Client: What does the starting design look like, and how does it sit on the target?

The target is the sulfurtransferase complex subunit TusB, from Gammaproteobacteria: MPQLHLLNKFADHPRFTQCLNQTHAGDSIALTESGVLALPTGINWPEDVVIYALSADLEARGLSPLELPPFVHVIGYEQLVDLTLSTDKVVCW

The starting design is an 88-residue minibinder: HKKFSNVVIEFPDEDFSKQQLLLIILIALKQVKKFAKEKPDDEEKEKIIEEFIEIIFDFVERLETSDNPLEAVQEFIEDINELFEKYQ

Folding the sequences together gives this model.
């Protein structure tokens, strides 16, 4: 079963790099809080990993959909929590 | 490692944002709701939900009185797993 990584830190935080290094193919990363700010910065996300962004955090930071890579799934709180039902492990970075 | 029944939740950091704490509660709520729905007896379902609510209040109290949110989160997860074992 894939893992779900909840990542709330920006790319300059050591936990951001640690999260990406411990993410494997089939996993998901859900970006929250300051983590959403990494999306327009051209980071090379892990291959075969689904990337989500919490819509409330994008809105709070003024990020438009045009600033996001096209593969990013924008989701609400309920959808984010529902992802935990399909995973064996959640890591709260 | 601590886990809810069939899911492991890891916390590499000892500091938690408000959003992280609320998400932990919402994750637990979804897990408890799924667990309770699998029970055929409505009285048992109600007891599970009532006990979960008590666990939430205990968690909030620990967060208010403790300087160690990681310990409070770990105890919350332990209480949820004990609930699952009690009604297995």
């Amino acid at each position: 079963m894939p893992q779900l990584h909840l990542l709330n830190k920006f790319a300059d935080h050591p936990r951001f790099t640690q999260c990406l290094n411990q993410t494997h193919a089939g996993d998901s990363i859900a970006l929250t809080e300051s983590g959403v700010l990494a999306l327009p910065t051209g980071i090379n996300w892990p291959e075969d990993v689904v990337i989500y962004a919490l819509s409330a955090d994008l809105e709070a930071r003024g990020l438009s959909p045009l600033e996001l890579p096209p593969f990013v799934h924008v989701i609400g709180y309920e959808q984010l929590v529902d992802l935990t039902l399909s995973t064996d492990k959640v890591v709260c970075w | 490692h601590k886990k809810f029944s069939n899911v492991v939740i890891e916390f590499p950091d000892e500091d938690f944002s408000k959003q992280q704490l609320l998400l932990i509660i919402l994750i637990a709520l979804k897990q408890v709701k799924k667990f309770a729905k699998e029970k055929p007896d409505d009285e048992e379902k109600e007891k599970i939900i009532e006990e979960f609510i008590e666990i939430i209040f205990d968690f909030v109290e620990r967060l208010e009185t403790s300087d160690n949110p990681l310990e409070a989160v770990q105890e919350f997860i332990e209480d949820i797993n004990e609930l699952f074992e009690k009604y297995q």

Consultant: Every structure and outcome here is a computational prediction, and none is a measurement. The binder's first strand pairs with the target's strand at Val90 and Cys92. The following loop reaches the target's Lys9, Arg15 and Glu33, and the binder's first helix lies along the target helix running from Tyr77 to Leu85.

Client: What happens with glutamate 10 to serine, glutamine 19 to threonine and leucine 23 to valine?

Consultant: That variant is inferior by the score, so the start remains the incumbent. Ser10 keeps the strand pairing but loses the salt bridge to the target's Lys89. On the helix, Thr19 gives up hydrogen bonds to the target's Asp57 and Tyr77, and Val23 no longer reaches Tyr77. Any of these shortenings could be responsible.

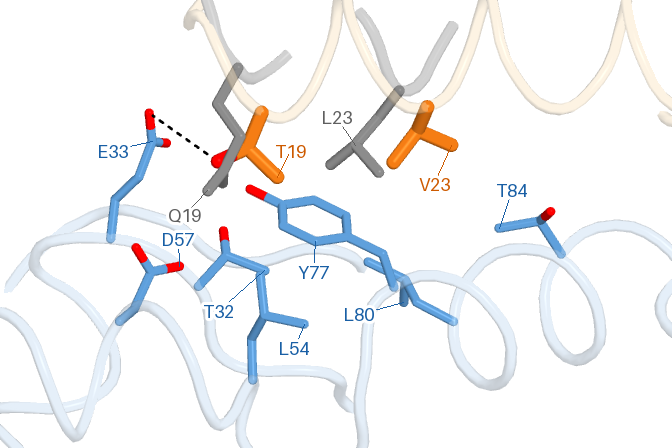
Glutamine 19 to threonine and leucine 23 to valine near the target's Glu33, Tyr77 and Leu80, with old side chains gray, new ones orange and target residues blue. Throughout, dashed lines are the polar contacts of just the one model drawn; the text counts only contacts that most of the models share.

Client: And valine 8 to isoleucine with glutamine 19 to isoleucine?

Consultant: By the score it is inferior, and its placement is uncertain. Isoleucine cannot make Gln19's side-chain hydrogen bonds, but the strand mutation may matter too.

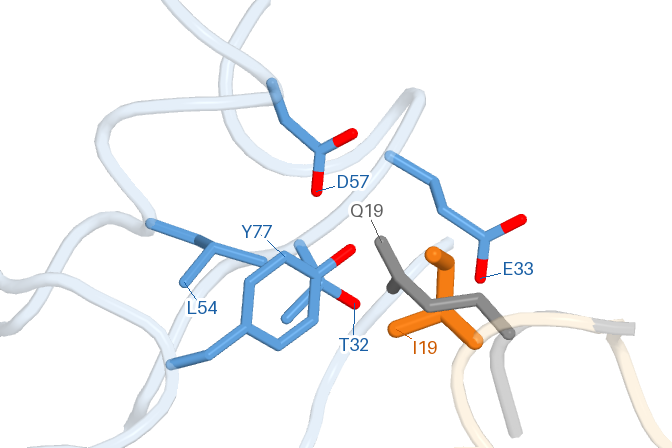
Glutamine 19 to isoleucine near the target's Glu33, Asp57 and Tyr77.

Client: How about valine 8 to alanine, aspartate 13 to proline and leucine 26 to isoleucine?

Consultant: The combination is inferior by the score. Ile26 still touches the target's Val81, but the strand pairing frays and uncharged Pro13 forfeits the salt bridges to the target's Lys9 and Arg15, plausibly a substantial part of the cost.

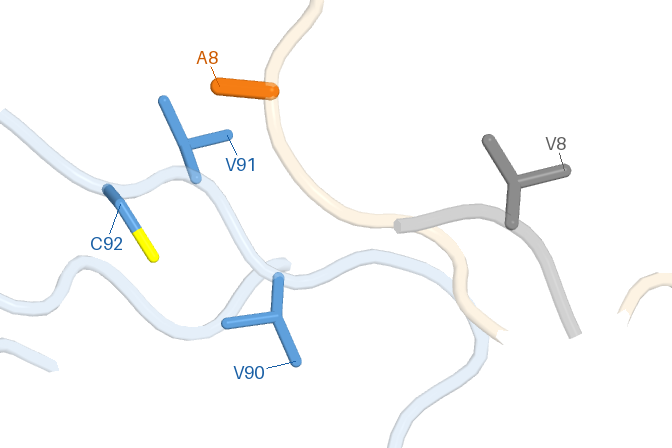
Valine 8 to alanine near the target's Val90, Val91 and Cys92, with the old binder laid onto the new pose.

Client: Serine 17 to leucine with leucine 26 to glutamine?

Consultant: This one is far inferior by the score, with no reliable pose. Leucine lacks the hydroxyl that bonds Ser17 to the target's Glu33, while glutamine puts a polar group where Leu26 meets the target's hydrophobic Val81. Either mismatch might explain it.

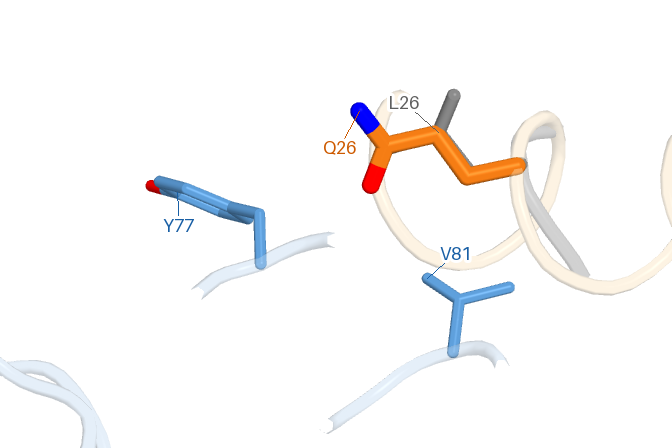
Leucine 26 to glutamine near the target's Tyr77 and Val81, with the variant laid onto the earlier pose.

Client: What does valine 8 to alanine do alone?

Consultant: It is about level by the score, and the incumbent stays. Ala8 stops touching the target's Lys89 but keeps its backbone bonds to Asp88 and Val90. Some loop contacts slip, yet the valine side chain seems dispensable.

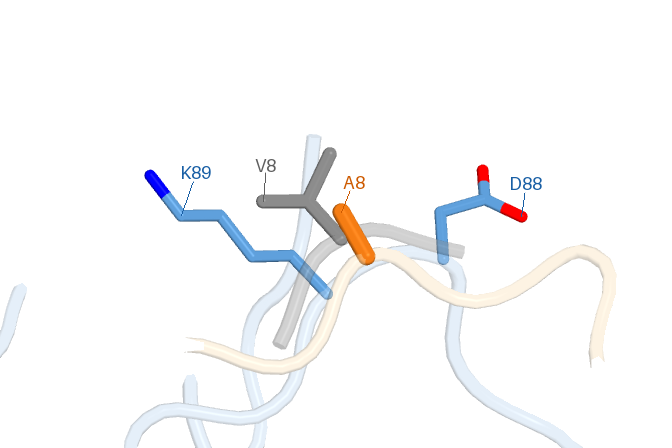
Valine 8 to alanine beside the target's Asp88 and Lys89.

Client: Isoleucine 9 to methionine with serine 17 to aspartate?

Consultant: The score rates that far inferior, and the pose is unresolved. Ile9 only grazes the target to begin with. Aspartate would put a negative charge beside the target's Glu33, so repulsion is a reasonable suspicion, though methionine is not cleared.

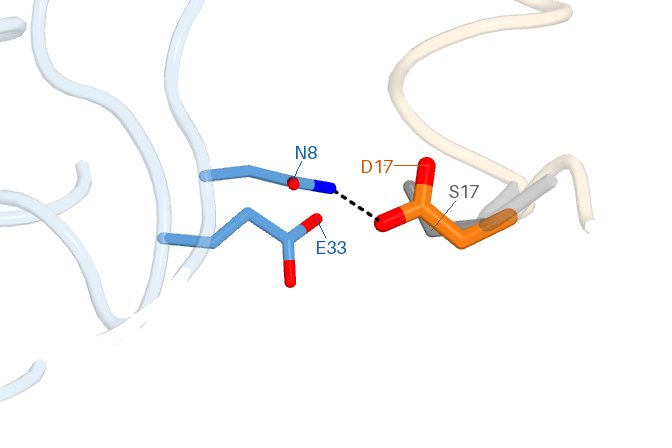
Serine 17 to aspartate near the target's Asn8 and Glu33.

Client: Valine 8 to threonine with phenylalanine 11 to isoleucine?

Consultant: That pair is inferior by the score. Thr8 loses the backbone bond to the target's Asp88, and Ile11 lacks the aromatic ring's contact with the target's Cys92. Neighboring contacts go too, suggesting a less snug strand.

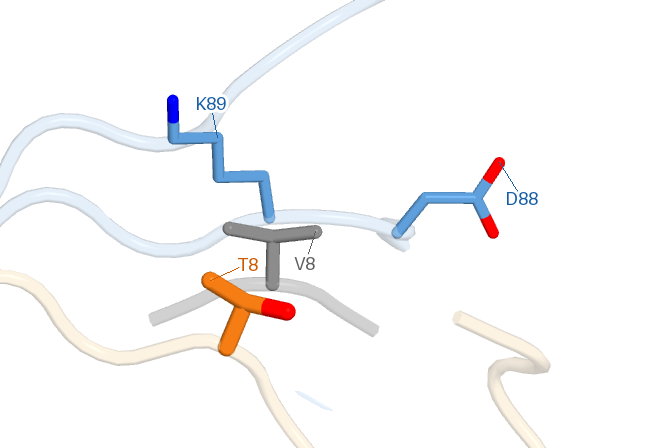
Valine 8 to threonine beside the target's Asp88 and Lys89.

Client: What about valine 7 to phenylalanine with isoleucine 9 to asparagine?

Consultant: The score barely moves, so neither is kept. Position 7 leaves the target's Asp88 to rest its new ring on Val90 and Cys92, while Asn9 makes no lasting contact and the binder's Val8 loses its backbone bonds. Gains and losses may cancel.

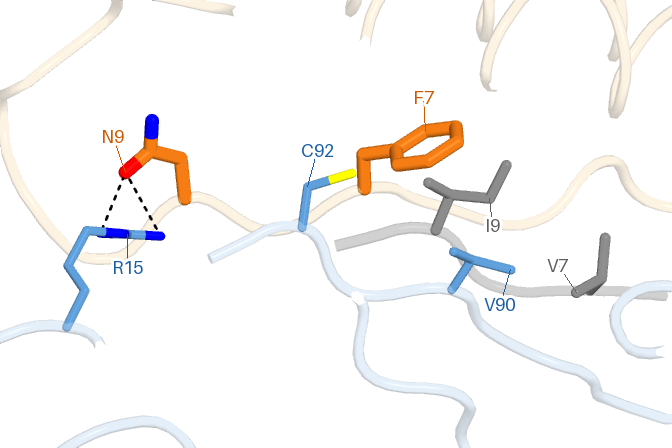
Valine 7 to phenylalanine and isoleucine 9 to asparagine near the target's Arg15, Val90 and Cys92, with the old binder laid onto the new pose.

Client: Isoleucine 9 to leucine with leucine 26 to isoleucine?

Consultant: By the score, the variant is inferior. Leu9 settles against the target's Val90 and Ile26 keeps Val81, although the binder's Leu23 loses the target's Tyr77. These small shifts do not clearly explain the result.

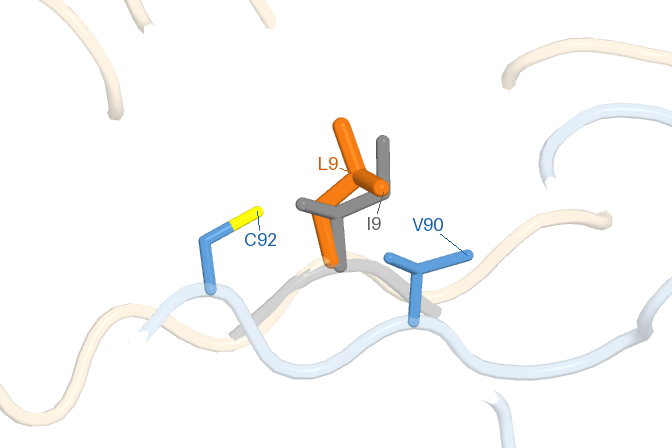
Isoleucine 9 to leucine beside the target's Val90 and Cys92.

Client: Glutamine 20 to serine, leucine 23 to valine and lysine 30 to tryptophan?

Consultant: Together they are far inferior by the score and yield no trustworthy pose. Tryptophan cannot replace Lys30's salt bridge to the target's Asp82, and the other mutations shorten side chains facing the target. The blame cannot be divided.

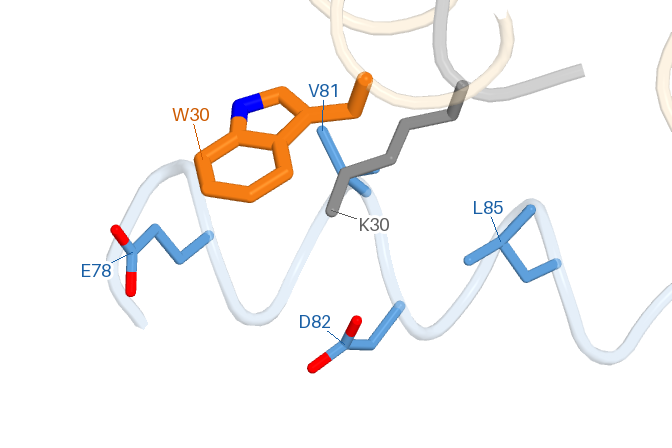
Lysine 30 to tryptophan near the target's Glu78, Val81, Asp82 and Leu85.

Client: Serine 17 to lysine with glutamine 31 to histidine?

Consultant: It comes out far inferior by the score, with the binder's position in doubt. Gln31 only brushes the target's Thr84 and Leu85. Lysine might seem to suit the target's Glu33, but the space may favor something as small as serine. That remains an inference, since position 17 never changes alone.

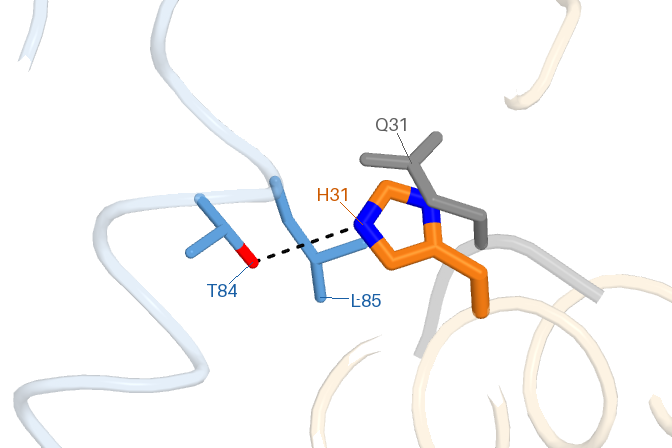
Glutamine 31 to histidine near the target's Thr84 and Leu85.

Client: Valine 8 to glutamine, glutamine 19 to phenylalanine and isoleucine 27 to histidine?

Consultant: The score puts this far below the incumbent, again without a dependable pose. Phe19 would bring a bulky ring to a partly acidic patch, and His27 would replace a hydrophobic contact with the target's Thr84. Either could hurt, as could Gln8.

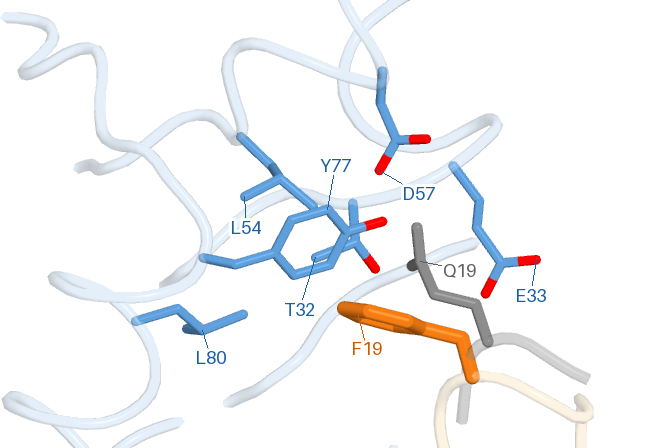
Glutamine 19 to phenylalanine near the target's Glu33, Asp57 and Tyr77.

Client: Proline 12 to lysine with lysine 34 to arginine?

Consultant: This variant is far superior by the score and becomes the incumbent. Unlike proline, Lys12 has a backbone NH to donate, and it extends the strand pairing at the target's Cys92 while still lying against Val91 and Trp93. Arg34 forms a salt bridge with the target's Asp82, where the lysine merely grazed Leu85. The binder's Ile27 gains contact with Val81 and Leu85, although Leu23 and Leu26 lose some packing. Both mutations may contribute.

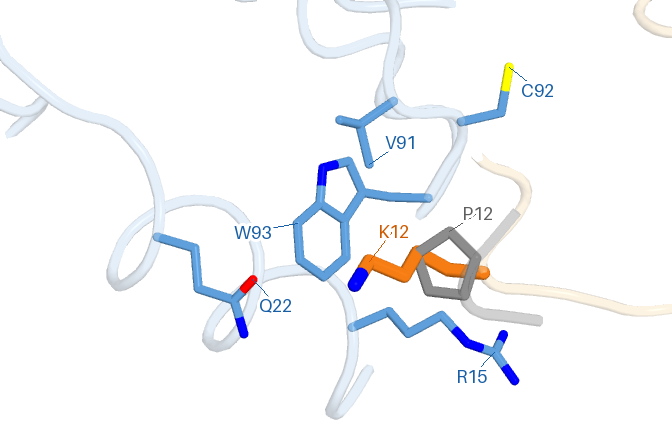
Proline 12 to lysine near the target's Arg15, Val91, Cys92 and Trp93.

Client: On that background, valine 8 to lysine?

Consultant: It is essentially tied by the score and is not adopted. Lys8 keeps the same backbone bonds and contact with the target's Lys89, while the binder's Asp13 loses its bridge to the target's Lys9. Position 8 again appears to work mainly through its backbone.

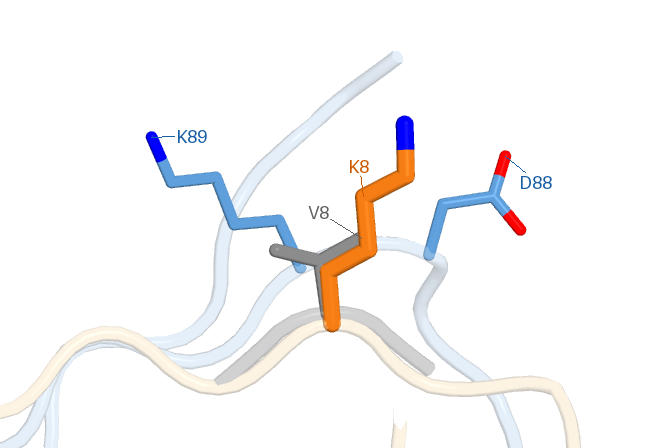
Valine 8 to lysine beside the target's Asp88 and Lys89.

Client: Glutamine 31 to alanine?

Consultant: That mutation is superior by the score and is carried forward. In the incumbent, Gln31 rests on the target's Leu85, which alanine hardly reaches. Less contact does not explain the gain, but alanine favors helices and may spare a polar group a hydrophobic neighbor.

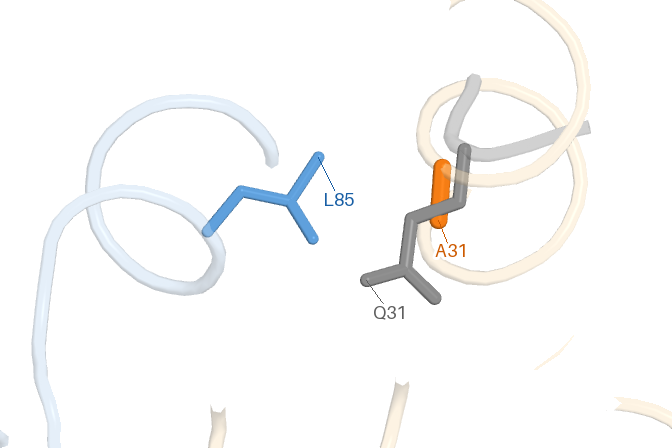
Glutamine 31 to alanine beside the target's Leu85.

Client: Serine 5 to lysine, glutamine 19 to proline and valine 73 to alanine?

Consultant: The score finds this superior, and all three join the incumbent. Lys5 bridges to the target's Asp88, where serine had no regular partner. Pro19 keeps contact with the target's Glu33 but drops the hydrogen bonds to Asp57 and Tyr77, so those appear nonessential; proline is often comfortable at the start of a helix. Position 73 stays off the interface. The binder's Ile9 and Gln20 gain packing, while Val8 and Lys12 each lose a backbone bond. No single mutation can take the credit.

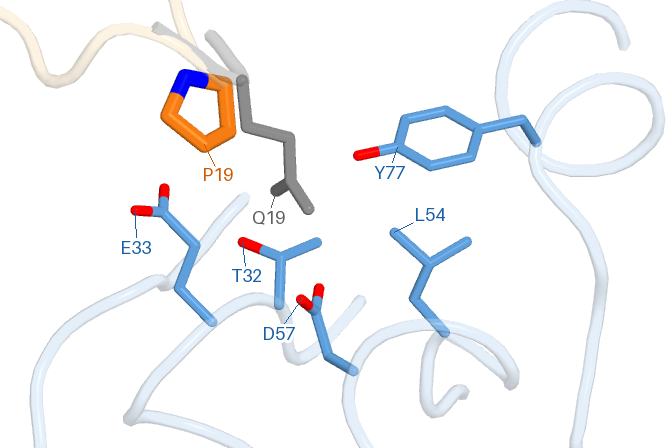
Glutamine 19 to proline near the target's Glu33, Asp57 and Tyr77.

Client: Which design is best overall?

Consultant: That latest incumbent, which is far superior to the start by the score and has a confidently predicted interface.

Its sequence is: HKKFKNVVIEFKDEDFSKPQLLLIILIALKAVKRFAKEKPDDEEKEKIIEEFIEIIFDFVERLETSDNPLEAAQEFIEDINELFEKYQ

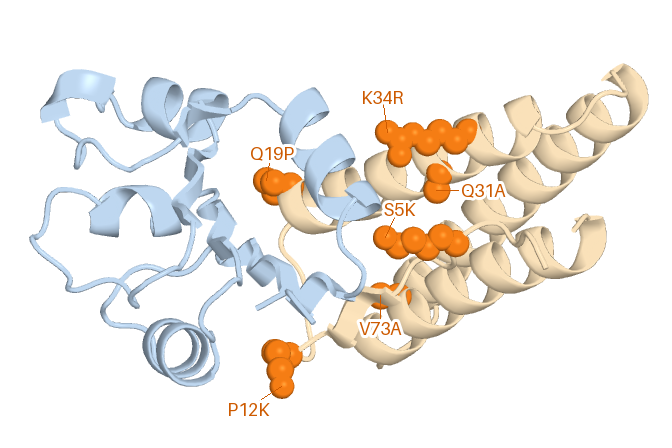
The final complex, with the target pale blue, the binder pale orange and side chains that differ from the start as orange spheres.

Client: So what does this target want from a binder?

Consultant: The predictions favor a strand paired with the target's Val90 and Cys92 through binder positions 8, 10 and 12, with a backbone donor at 12, Phe11 against Cys92 and some freedom of side chain at 8. They favor complementary charges: acidic Glu10 and Asp13 facing the target's Lys89, Lys9 and Arg15, and basic Lys5, Lys30 and Arg34 facing its Asp88, Glu78 and Asp82. Along the helix they favor hydrophobic Leu23 and Ile27 against the target's Tyr77-to-Leu85 face, with a small residue at 31. Near the target's Glu33, they favor serine at 17 and accommodate proline at 19.

The predictions argue against bulky or charged replacements at 17, polar groups at 26 and 27, and removing the salt bridges, although these warnings come from combined mutations.